Reading a helical interface: changes to a small binder for a DUF2935 domain

The surface covered by this binder is built mostly from helices. Part of it is greasy, with leucines, a tryptophan and a phenylalanine. Around these sit charged residues, acidic in one area and basic in others, and a loop with threonines lies at one edge. The target is the DUF2935 domain-containing protein from Halobacillus karajensis, and the binder is a 63-residue minibinder with a leading loop and two helices. Everything reported here, structures and gains or losses alike, is a computed estimate, not a measurement.

Target sequence: MNYYVLGKKADELSLVHLLDLWLEDQLGHALLLQNSLDPIEIPLAKEAEFFIQGFRAHMVKNHTIKGYLRFLENGFPGQQLFSKQVGETVAGFNQLVEKVILLYKNDNVFNRTTLRFLEHHFPESCYFLIKLANFEPELKALAKCSLTKPSFHSLP
Starting binder sequence: MRRRYSPRFVRFFVPHQLRFIPRLAPYLRYVDASGDGDDDRRDALYQLRYAIQFLADFLAEQR

In silico complex, binder last:
Amino acid sequence: MNYYVLGKKADELSLVHLLDLWLEDQLGHALLLQNSLDPIEIPLAKEAEFFIQGFRAHMVKNHTIKGYLRFLENGFPGQQLFSKQVGETVAGFNQLVEKVILLYKNDNVFNRTTLRFLEHHFPESCYFLIKLANFEPELKALAKCSLTKPSFHSLP
Amino acid sequence: MRRRYSPRFVRFFVPHQLRFIPRLAPYLRYVDASGDGDDDRRDALYQLRYAIQFLADFLAEQR
Repeated sequence: MNYYVLGKKADELSLVHLLDLWLEDQLGHALLLQNSLDPIEIPLAKEAEFFIQGFRAHMVKNHTIKGYLRFLENGFPGQQLFSKQVGETVAGFNQLVEKVILLYKNDNVFNRTTLRFLEHHFPESCYFLIKLANFEPELKALAKCSLTKPSFHSLP
Repeated sequence: MRRRYSPRFVRFFVPHQLRFIPRLAPYLRYVDASGDGDDDRRDALYQLRYAIQFLADFLAEQR
């Protein structure tokens, strides 16, 4: 059974590499969502902007941690809390994408994208959450999702 | 009736995928070095195949 232990440099570098790729993926999805919305969708655009800013902040923090890990022998304190914060941002963004899907299915014509694009997000965010849960077990409930099919954690 | 992608969305989507897909191979090598086993490698490879297929289908729809 393979466990990651935050506080060990090698395990924290594994987290850094996970975040480097998958935070950029999430940021790209948030930017694409924002650019798909008709300009009249001001509240949804503000929600998208919140996640764009959140993912960018996480990327900056991860880059800073990566720099510090080159000089530390035993790891960087606080990465467990950071892993939790990242996972919560991903889950919150999933809820926004889910909201947009529901508006799309109710024939809200102000969204300029397809159901296929909106739904492709979930297998990718699911992989990211599953990997984050290896570093922060409190995220395991958020990682109950499908790697191959869309899933909506917040829907009945 | 399904909605089409806006021109602004198209201009962002293709560059995003072209940056993301080539980075999956270095990530897969890092997964292998970390020793997480065949399940993690399988899941990561599925994401790579999915991203490539999605981009290919998207480009076909735009022609």

In the starting model, the binder's helix 1 lies along the target's Leu18, Leu21, Trp22 and Leu32, while its helix 2 faces His120, Tyr127 and Arg116. Each mutant below is made from the best design so far, and replaces it only if predicted to bind better.

The first mutant carries S6T and D36A, both in binder loops. Ser6 shares a backbone-to-backbone hydrogen bond with the target's Arg112 and packs against it; Asp36 touches Tyr4 and forms a salt bridge with Lys131. The pair is predicted to be neutral, and the starting design stays. Thr6 still packs on Arg112 without the backbone bond, while Ala36 keeps only a trace of contact with Tyr4. Binder Asp40 also pairs with Lys131, which may cushion the loss of one acid.

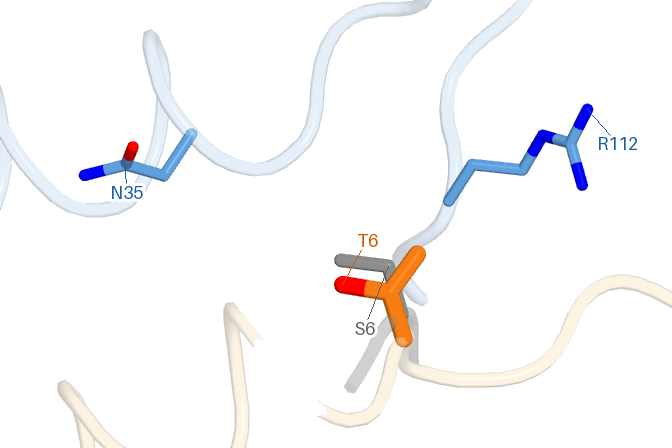
Close-up of S6T, with the old side chain in gray, the new one in orange and the target's Asn35 and Arg112 in blue. These views use one predicted model apiece and draw its polar contacts as dashes; the discussion ignores those that don't recur across predictions.

The next mutant combines Q47W and F54Y, both on helix 2. Gln47 packs on Trp22 and Tyr127; Phe54 packs on Arg116, Phe117 and His120. Predicted binding is essentially unchanged, so neither change is kept. Trp47 adds contact with Pro123 and Glu124, and Tyr54 gains a hydrogen bond to His120 but leaves Phe117. The binder also shifts, and its Tyr27 loses Trp22 and a hydrogen bond to Tyr127. Gains and losses probably offset each other.

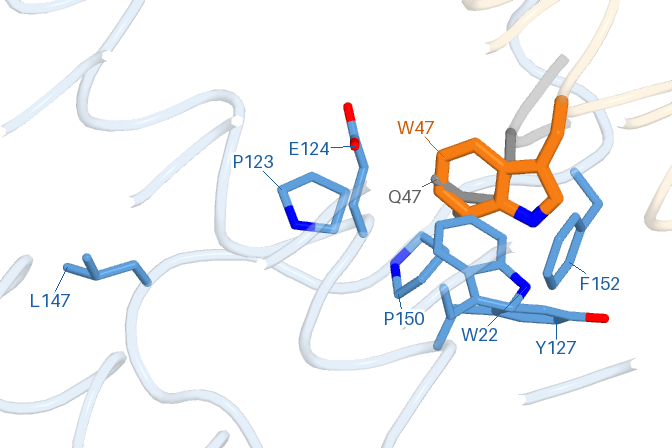
Close-up of Q47W near the target's Trp22, Pro123, Glu124 and Tyr127.

Now consider R3K in the leading loop with Y46W on helix 2. The side chain of Arg3 hydrogen-bonds to the backbone of Asn111, and Tyr46 packs on Thr148. This mutant is predicted to be advantageous, by a plain margin, and becomes the best design so far. Lys3 packs on Tyr104 and forms a salt bridge with Asp107; Trp46 reaches Pro123 and Lys149, and binder Tyr50 also gains Pro123. A new charge pair and a larger aromatic surface may both help, but the two changes are not separated.

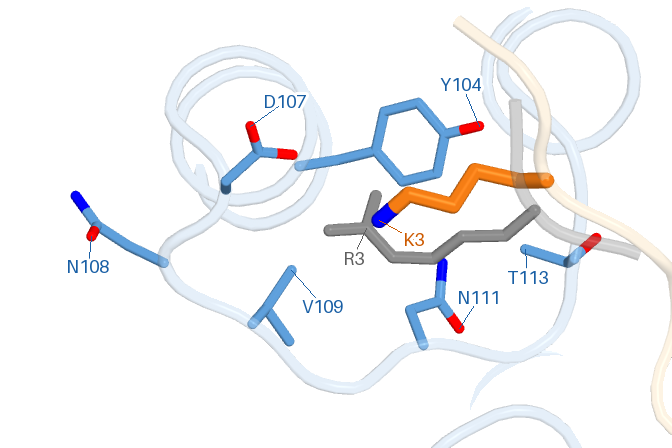
Close-up of R3K near the target's Tyr104, Asp107 and Asn111.

K3V and Y27I come next. Lys3 has the contacts just described, while Tyr27, on helix 1, packs on Leu18, Leu21, Trp22 and Tyr127 and hydrogen-bonds to Tyr127. The calculation strongly disfavors the mutant, and the best design so far is kept. The model gives no reliable placement, so new contacts cannot be read. Valine cannot pair with Asp107, and isoleucine has neither ring nor hydroxyl; either loss, or both, could matter.

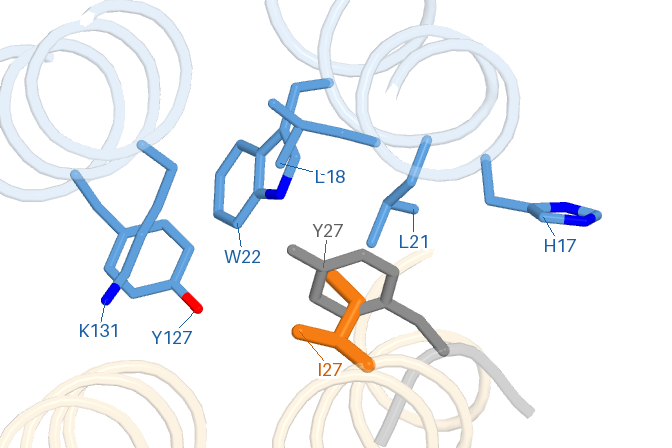
Close-up of Y27I near the target's Leu18, Leu21, Trp22 and Tyr127.

Another mutant pairs S6P in the loop with R19A on helix 1. Ser6 holds its backbone bond and packing at Arg112, and Arg19 forms a salt bridge with Glu24. Predicted binding is reduced, and the design before it stands. Again the modelled position is too uncertain to interpret. Alanine removes the positive charge facing Glu24, a likely cost, though the share owed to proline is unknown.

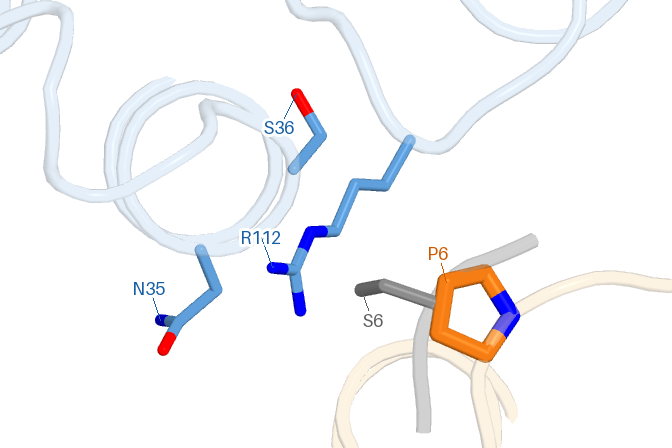
Close-up of S6P near the target's Asn35, Ser36 and Arg112.

Y50L and F54M both alter helix 2. Tyr50 packs on His120, Pro123 and Glu124, and its side chain hydrogen-bonds to the backbone of His120; Phe54 packs on Arg116, Phe117 and His120. Together they are predicted to be tolerated, with no real change, and are not carried forward. Leu50 keeps only Pro123, and Met54 keeps Phe117 and His120. The binder shifts: Trp46 leaves Pro123, while Asp36 regains a salt bridge with Lys131. Both new side chains remain nonpolar, which may be enough for this patch.

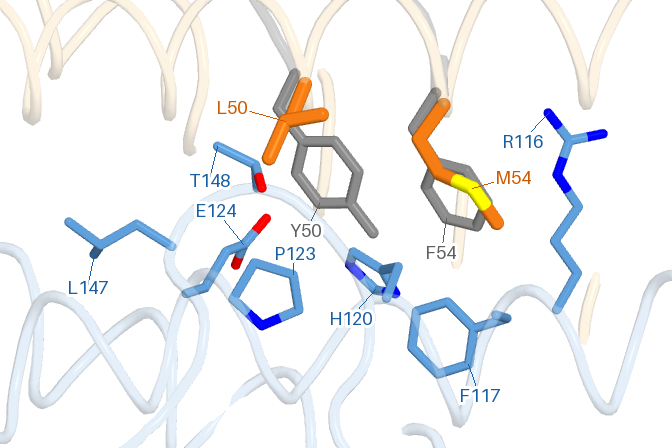
Close-up of Y50L and F54M near the target's Phe117, His120 and Pro123.

In the following mutant, F9Y and V31T are both on helix 1. Phe9 packs on Leu32, Ser36 and Phe117, whereas Val31 only grazes Tyr127. The pair is predicted to be highly damaging and is dropped. No dependable contacts emerge for either new residue. Since Val31 has so little contact to lose, suspicion falls on F9Y, which puts a polar hydroxyl into a largely greasy site.

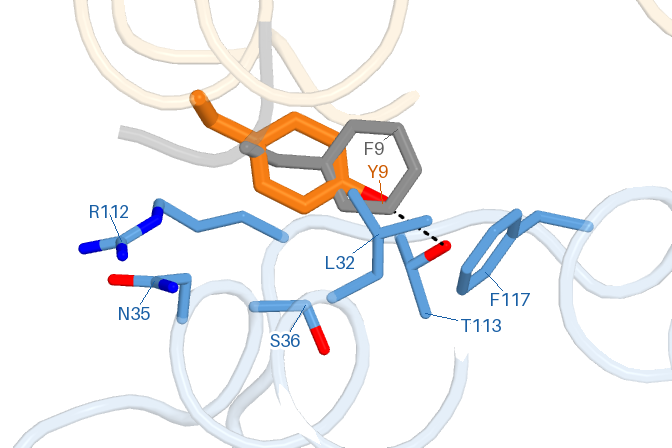
Close-up of F9Y near the target's Leu32, Ser36 and Phe117.

Y30R, near the end of helix 1, is joined by E61Q, near the end of helix 2. Tyr30 packs on Ser14 and His17, and its side chain hydrogen-bonds to the backbone of Ser14; Glu61 has only slight contact with Arg116. This mutant is predicted to weaken binding, and the best design so far is unchanged. Its pose is not trustworthy enough to show what replaces those contacts. Arginine lacks the aromatic ring of tyrosine, which may cost packing at His17.

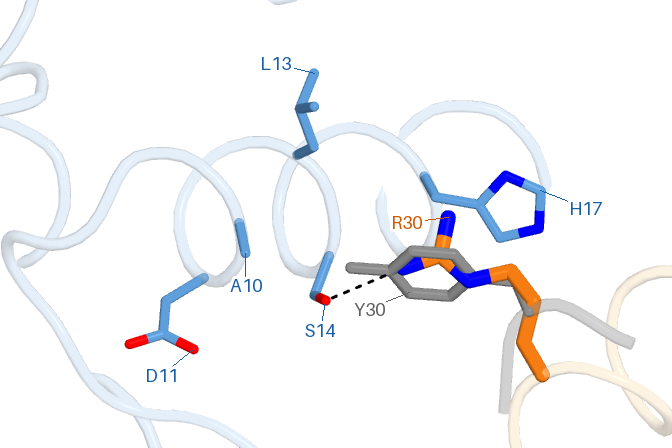
Close-up of Y30R near the target's Ser14 and His17.

F9Y returns, this time with Q47N on helix 2. Phe9 has the same three partners as before; Gln47 packs on Trp22, Glu124 and Tyr127, and its side chain hydrogen-bonds to the backbone of Pro123. The combination is predicted to be strongly deleterious, and it is rejected. The model cannot place it with confidence. The result agrees with the earlier suspicion about Tyr9, although asparagine, shorter than glutamine, may also lose contact.

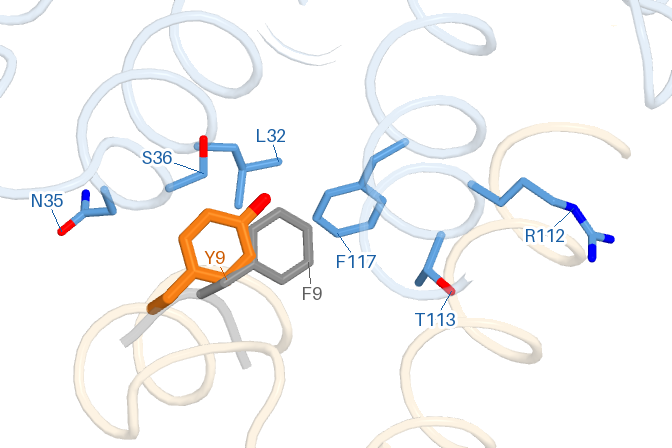
Close-up of F9Y, again near the target's Leu32, Ser36 and Phe117.

Y5L and R8F sit where the leading loop meets helix 1. Tyr5 packs on Thr113 and Thr114 and hydrogen-bonds to Thr114; Arg8 packs on and hydrogen-bonds to Asn35. Predicted binding is about the same, so the existing design is retained. Leu5 finds no lasting partner, but Phe8 packs on Leu32 as well as Asn35. Elsewhere, binder Asp57 loses its contact and salt bridge with Arg116. The new greasy contact with Leu32 may compensate for what is lost.

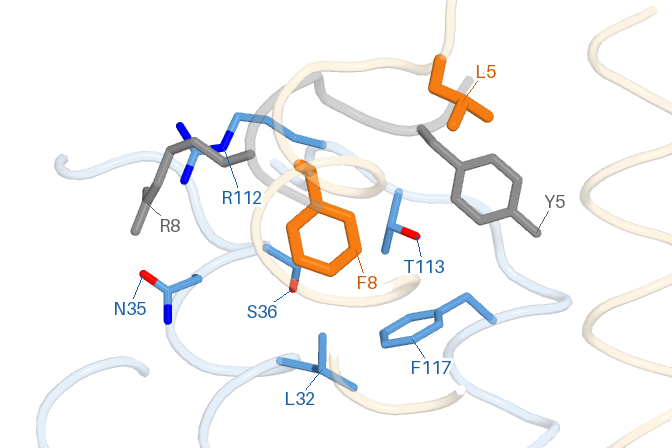
Close-up of Y5L and R8F, with the old binder laid onto the new pose, near the target's Leu32, Asn35 and Thr113.

D40Q and D43R change two acids on helix 2. Asp40 forms a salt bridge with Lys131, and Asp43 packs on Tyr127. The calculation disfavors this mutant, and neither change is adopted. No firm new contacts can be assigned. Glutamine gives up the negative charge opposite Lys131, and arginine adds a positive one to a region that already holds lysines, so charge is the likely problem.

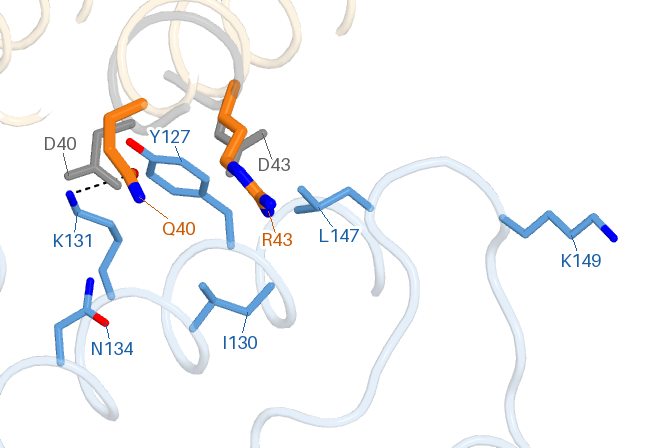
Close-up of D40Q and D43R near the target's Tyr127, Lys131 and Lys149.

F12Y and R23L are both on helix 1. Phe12 packs on Leu31 and Leu32. Arg23 packs on Leu21, forms salt bridges with Asp20 and Glu24, and hydrogen-bonds through its side chain to the backbone of Asp20. Predicted binding is greatly reduced, and the parent design remains. The modelled arrangement is unreliable. Leucine cannot answer the two acids, a probable cost, but the part played by Tyr12 is not isolated.

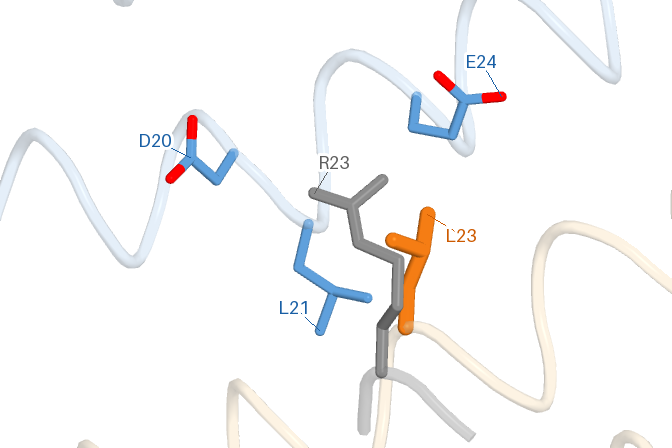
Close-up of R23L near the target's Asp20, Leu21 and Glu24.

Y50K and F54Q revisit two helix 2 positions. As before, Tyr50 touches His120, Pro123 and Glu124, and Phe54 touches Arg116, Phe117 and His120. This version is predicted to be damaging, and the best design so far holds its place. Its contacts cannot be trusted. Unlike leucine and methionine at these positions, lysine and glutamine are polar, and so probably suit Phe117 and Pro123 less well.

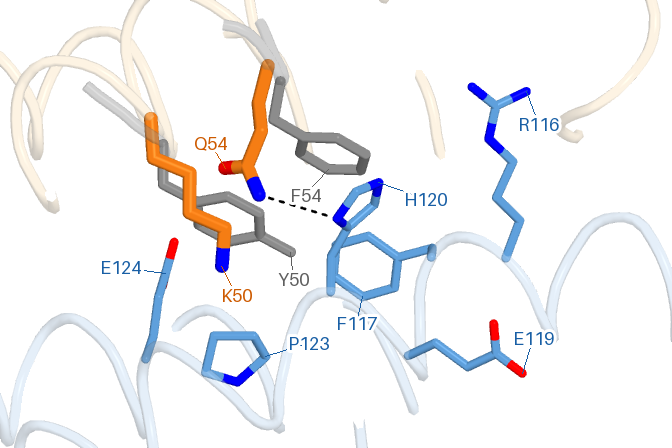
Close-up of Y50K and F54Q near the target's Arg116, Phe117, His120 and Glu124.

Y5T and F9L change the loop and the start of helix 1. Tyr5 packs on Thr113 and Thr114 and hydrogen-bonds to Thr114; Phe9 packs on Leu32, Ser36 and Phe117. The pair is predicted to weaken binding severely and goes no further. Neither new side chain can be placed securely. Leucine stays greasy but has no aromatic ring, so the ring itself may matter at position 9.

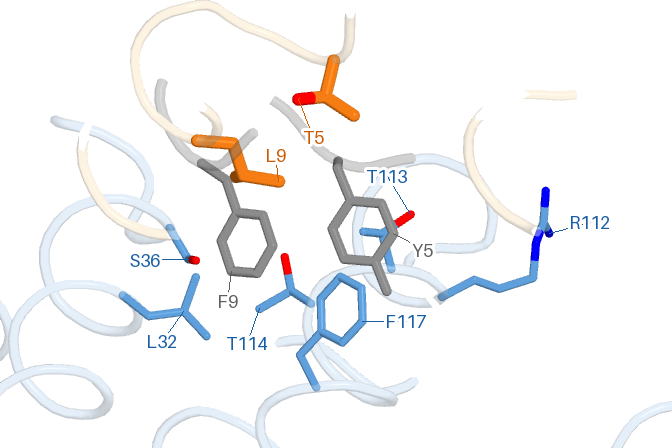
Close-up of F9L and Y5T near the target's Leu32, Thr114 and Phe117.

F12S on helix 1 is tested with A44W on helix 2. Phe12 packs on Leu31 and Leu32, and Ala44 has only marginal contact with Tyr127. The mutant is predicted to be deleterious, so both residues revert. It yields no clear binding pose. Serine is small and polar, a poor match for two leucines, though the bulk of Trp44 could also contribute.

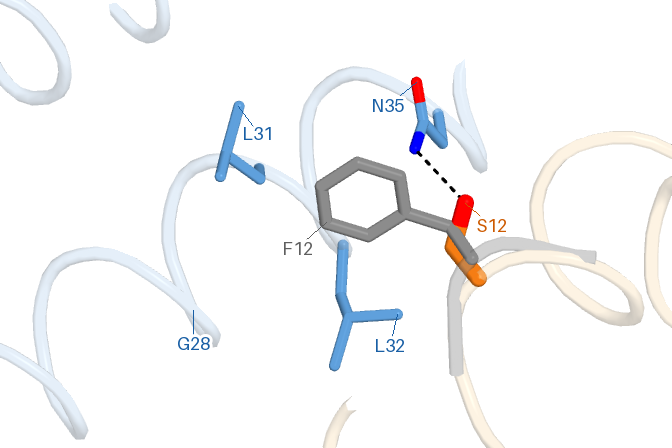
Close-up of F12S near the target's Leu31, Leu32 and Asn35.

R19K on helix 1 accompanies Q47T on helix 2. Arg19 forms a salt bridge with Glu24; Gln47 packs on Trp22, Glu124 and Tyr127 and hydrogen-bonds to the backbone of Pro123. Predicted binding is reduced, and the best design so far carries on. The new contacts stay unresolved. Lysine keeps the positive charge, whereas threonine is smaller than glutamine and may leave contact unfilled, but the two effects are not separated.

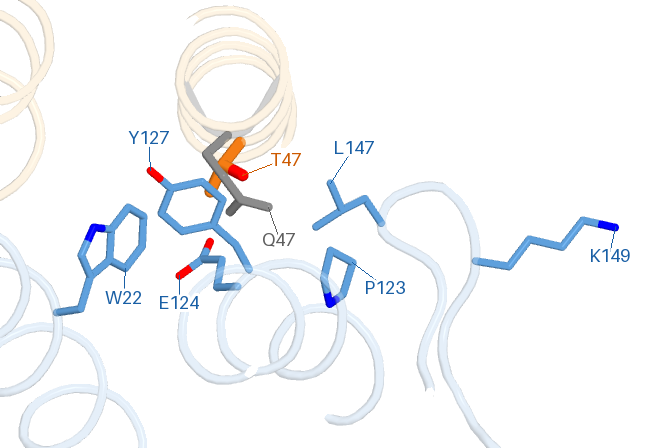
Close-up of Q47T near the target's Trp22, Pro123, Glu124 and Tyr127.

F12L and W46Y place a smaller side chain on each helix. Phe12 packs on Leu31 and Leu32, and Trp46 on Pro123 and Lys149. The pair is predicted to be neutral and is not carried forward. Leu12 now packs on Asn35, and Tyr46 on Thr148. Position 12 stays greasy and position 46 stays aromatic, which may explain the tolerance.

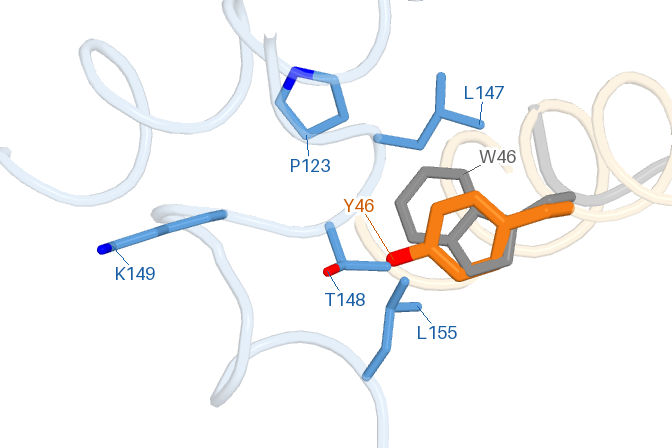
Close-up of W46Y near the target's Pro123, Thr148 and Lys149.

S6T appears again, now with L24H on helix 1. Ser6 has its backbone bond and packing at Arg112, and Leu24 packs on Leu21 and Trp22. This mutant is strongly favored by the calculation, a large gain, and becomes the best design so far. Thr6 still packs on Arg112, and the backbone of neighboring Arg4 now hydrogen-bonds to that residue. His24 keeps Leu21 but loses Trp22. These contacts do not account for so large a gain. S6T was neutral in its earlier pairing, which points toward L24H without proving it.

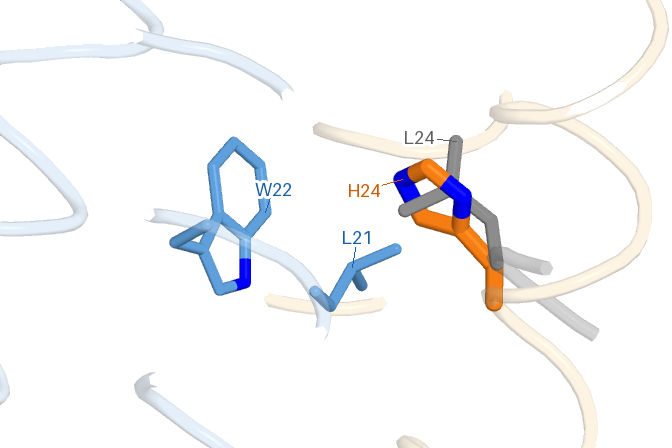
Close-up of L24H near the target's Leu21 and Trp22.

That mutant is the overall best. It differs from the start by R3K, S6T, L24H and Y46W, and is predicted to bind far better.

Final binder sequence: MRKRYTPRFVRFFVPHQLRFIPRHAPYLRYVDASGDGDDDRRDALWQLRYAIQFLADFLAEQR

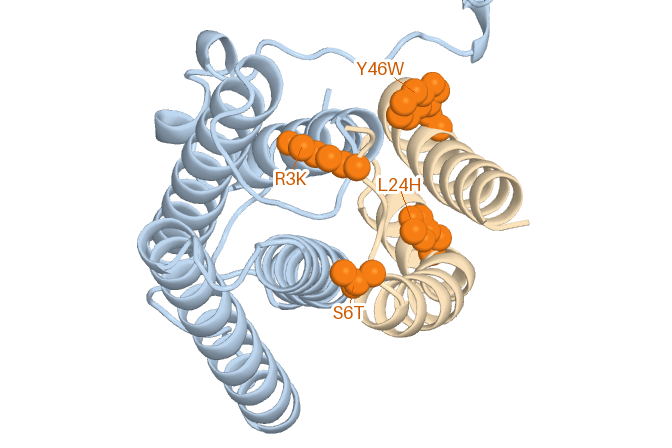
The whole final complex, with the target pale blue, the binder pale orange and the side chains that differ from the start shown as orange spheres.

What does this target want from a binder? The predictions favor a greasy core on helix 1. Position 9 gives the most consistent signal: phenylalanine is preferred near Leu32 and Phe117, and every mutant with tyrosine or leucine there fares far worse, although always with a second change. Position 12 seems to accept phenylalanine or leucine, while tyrosine and serine appear only in weakened mutants.

Around that core, charge should complement the target. Arginine at 23 suits Asp20 and Glu24, and acids at 40 and 43 suit the area of Lys131 and Lys149; the mutants that lose these charges are disfavored. Asp36 looks more dispensable. Lysine at 3 can pair with Asp107, though in the final model it only packs on Tyr104.

On helix 2, positions 50 and 54 favor aromatic or other greasy side chains over lysine and glutamine. Position 46 takes tryptophan or tyrosine, and position 47 does better with glutamine or tryptophan than in the mutants with asparagine or threonine. Tyrosines at 27 and 30 are best kept, with the caution that each was tested only once and in company. Histidine at 24 belongs to the largest predicted gain, for reasons the contacts leave open. The things to avoid are polar groups in the greasy core, lost or reversed charges beside the target's charged residues, and firm credit for one change when two were made together.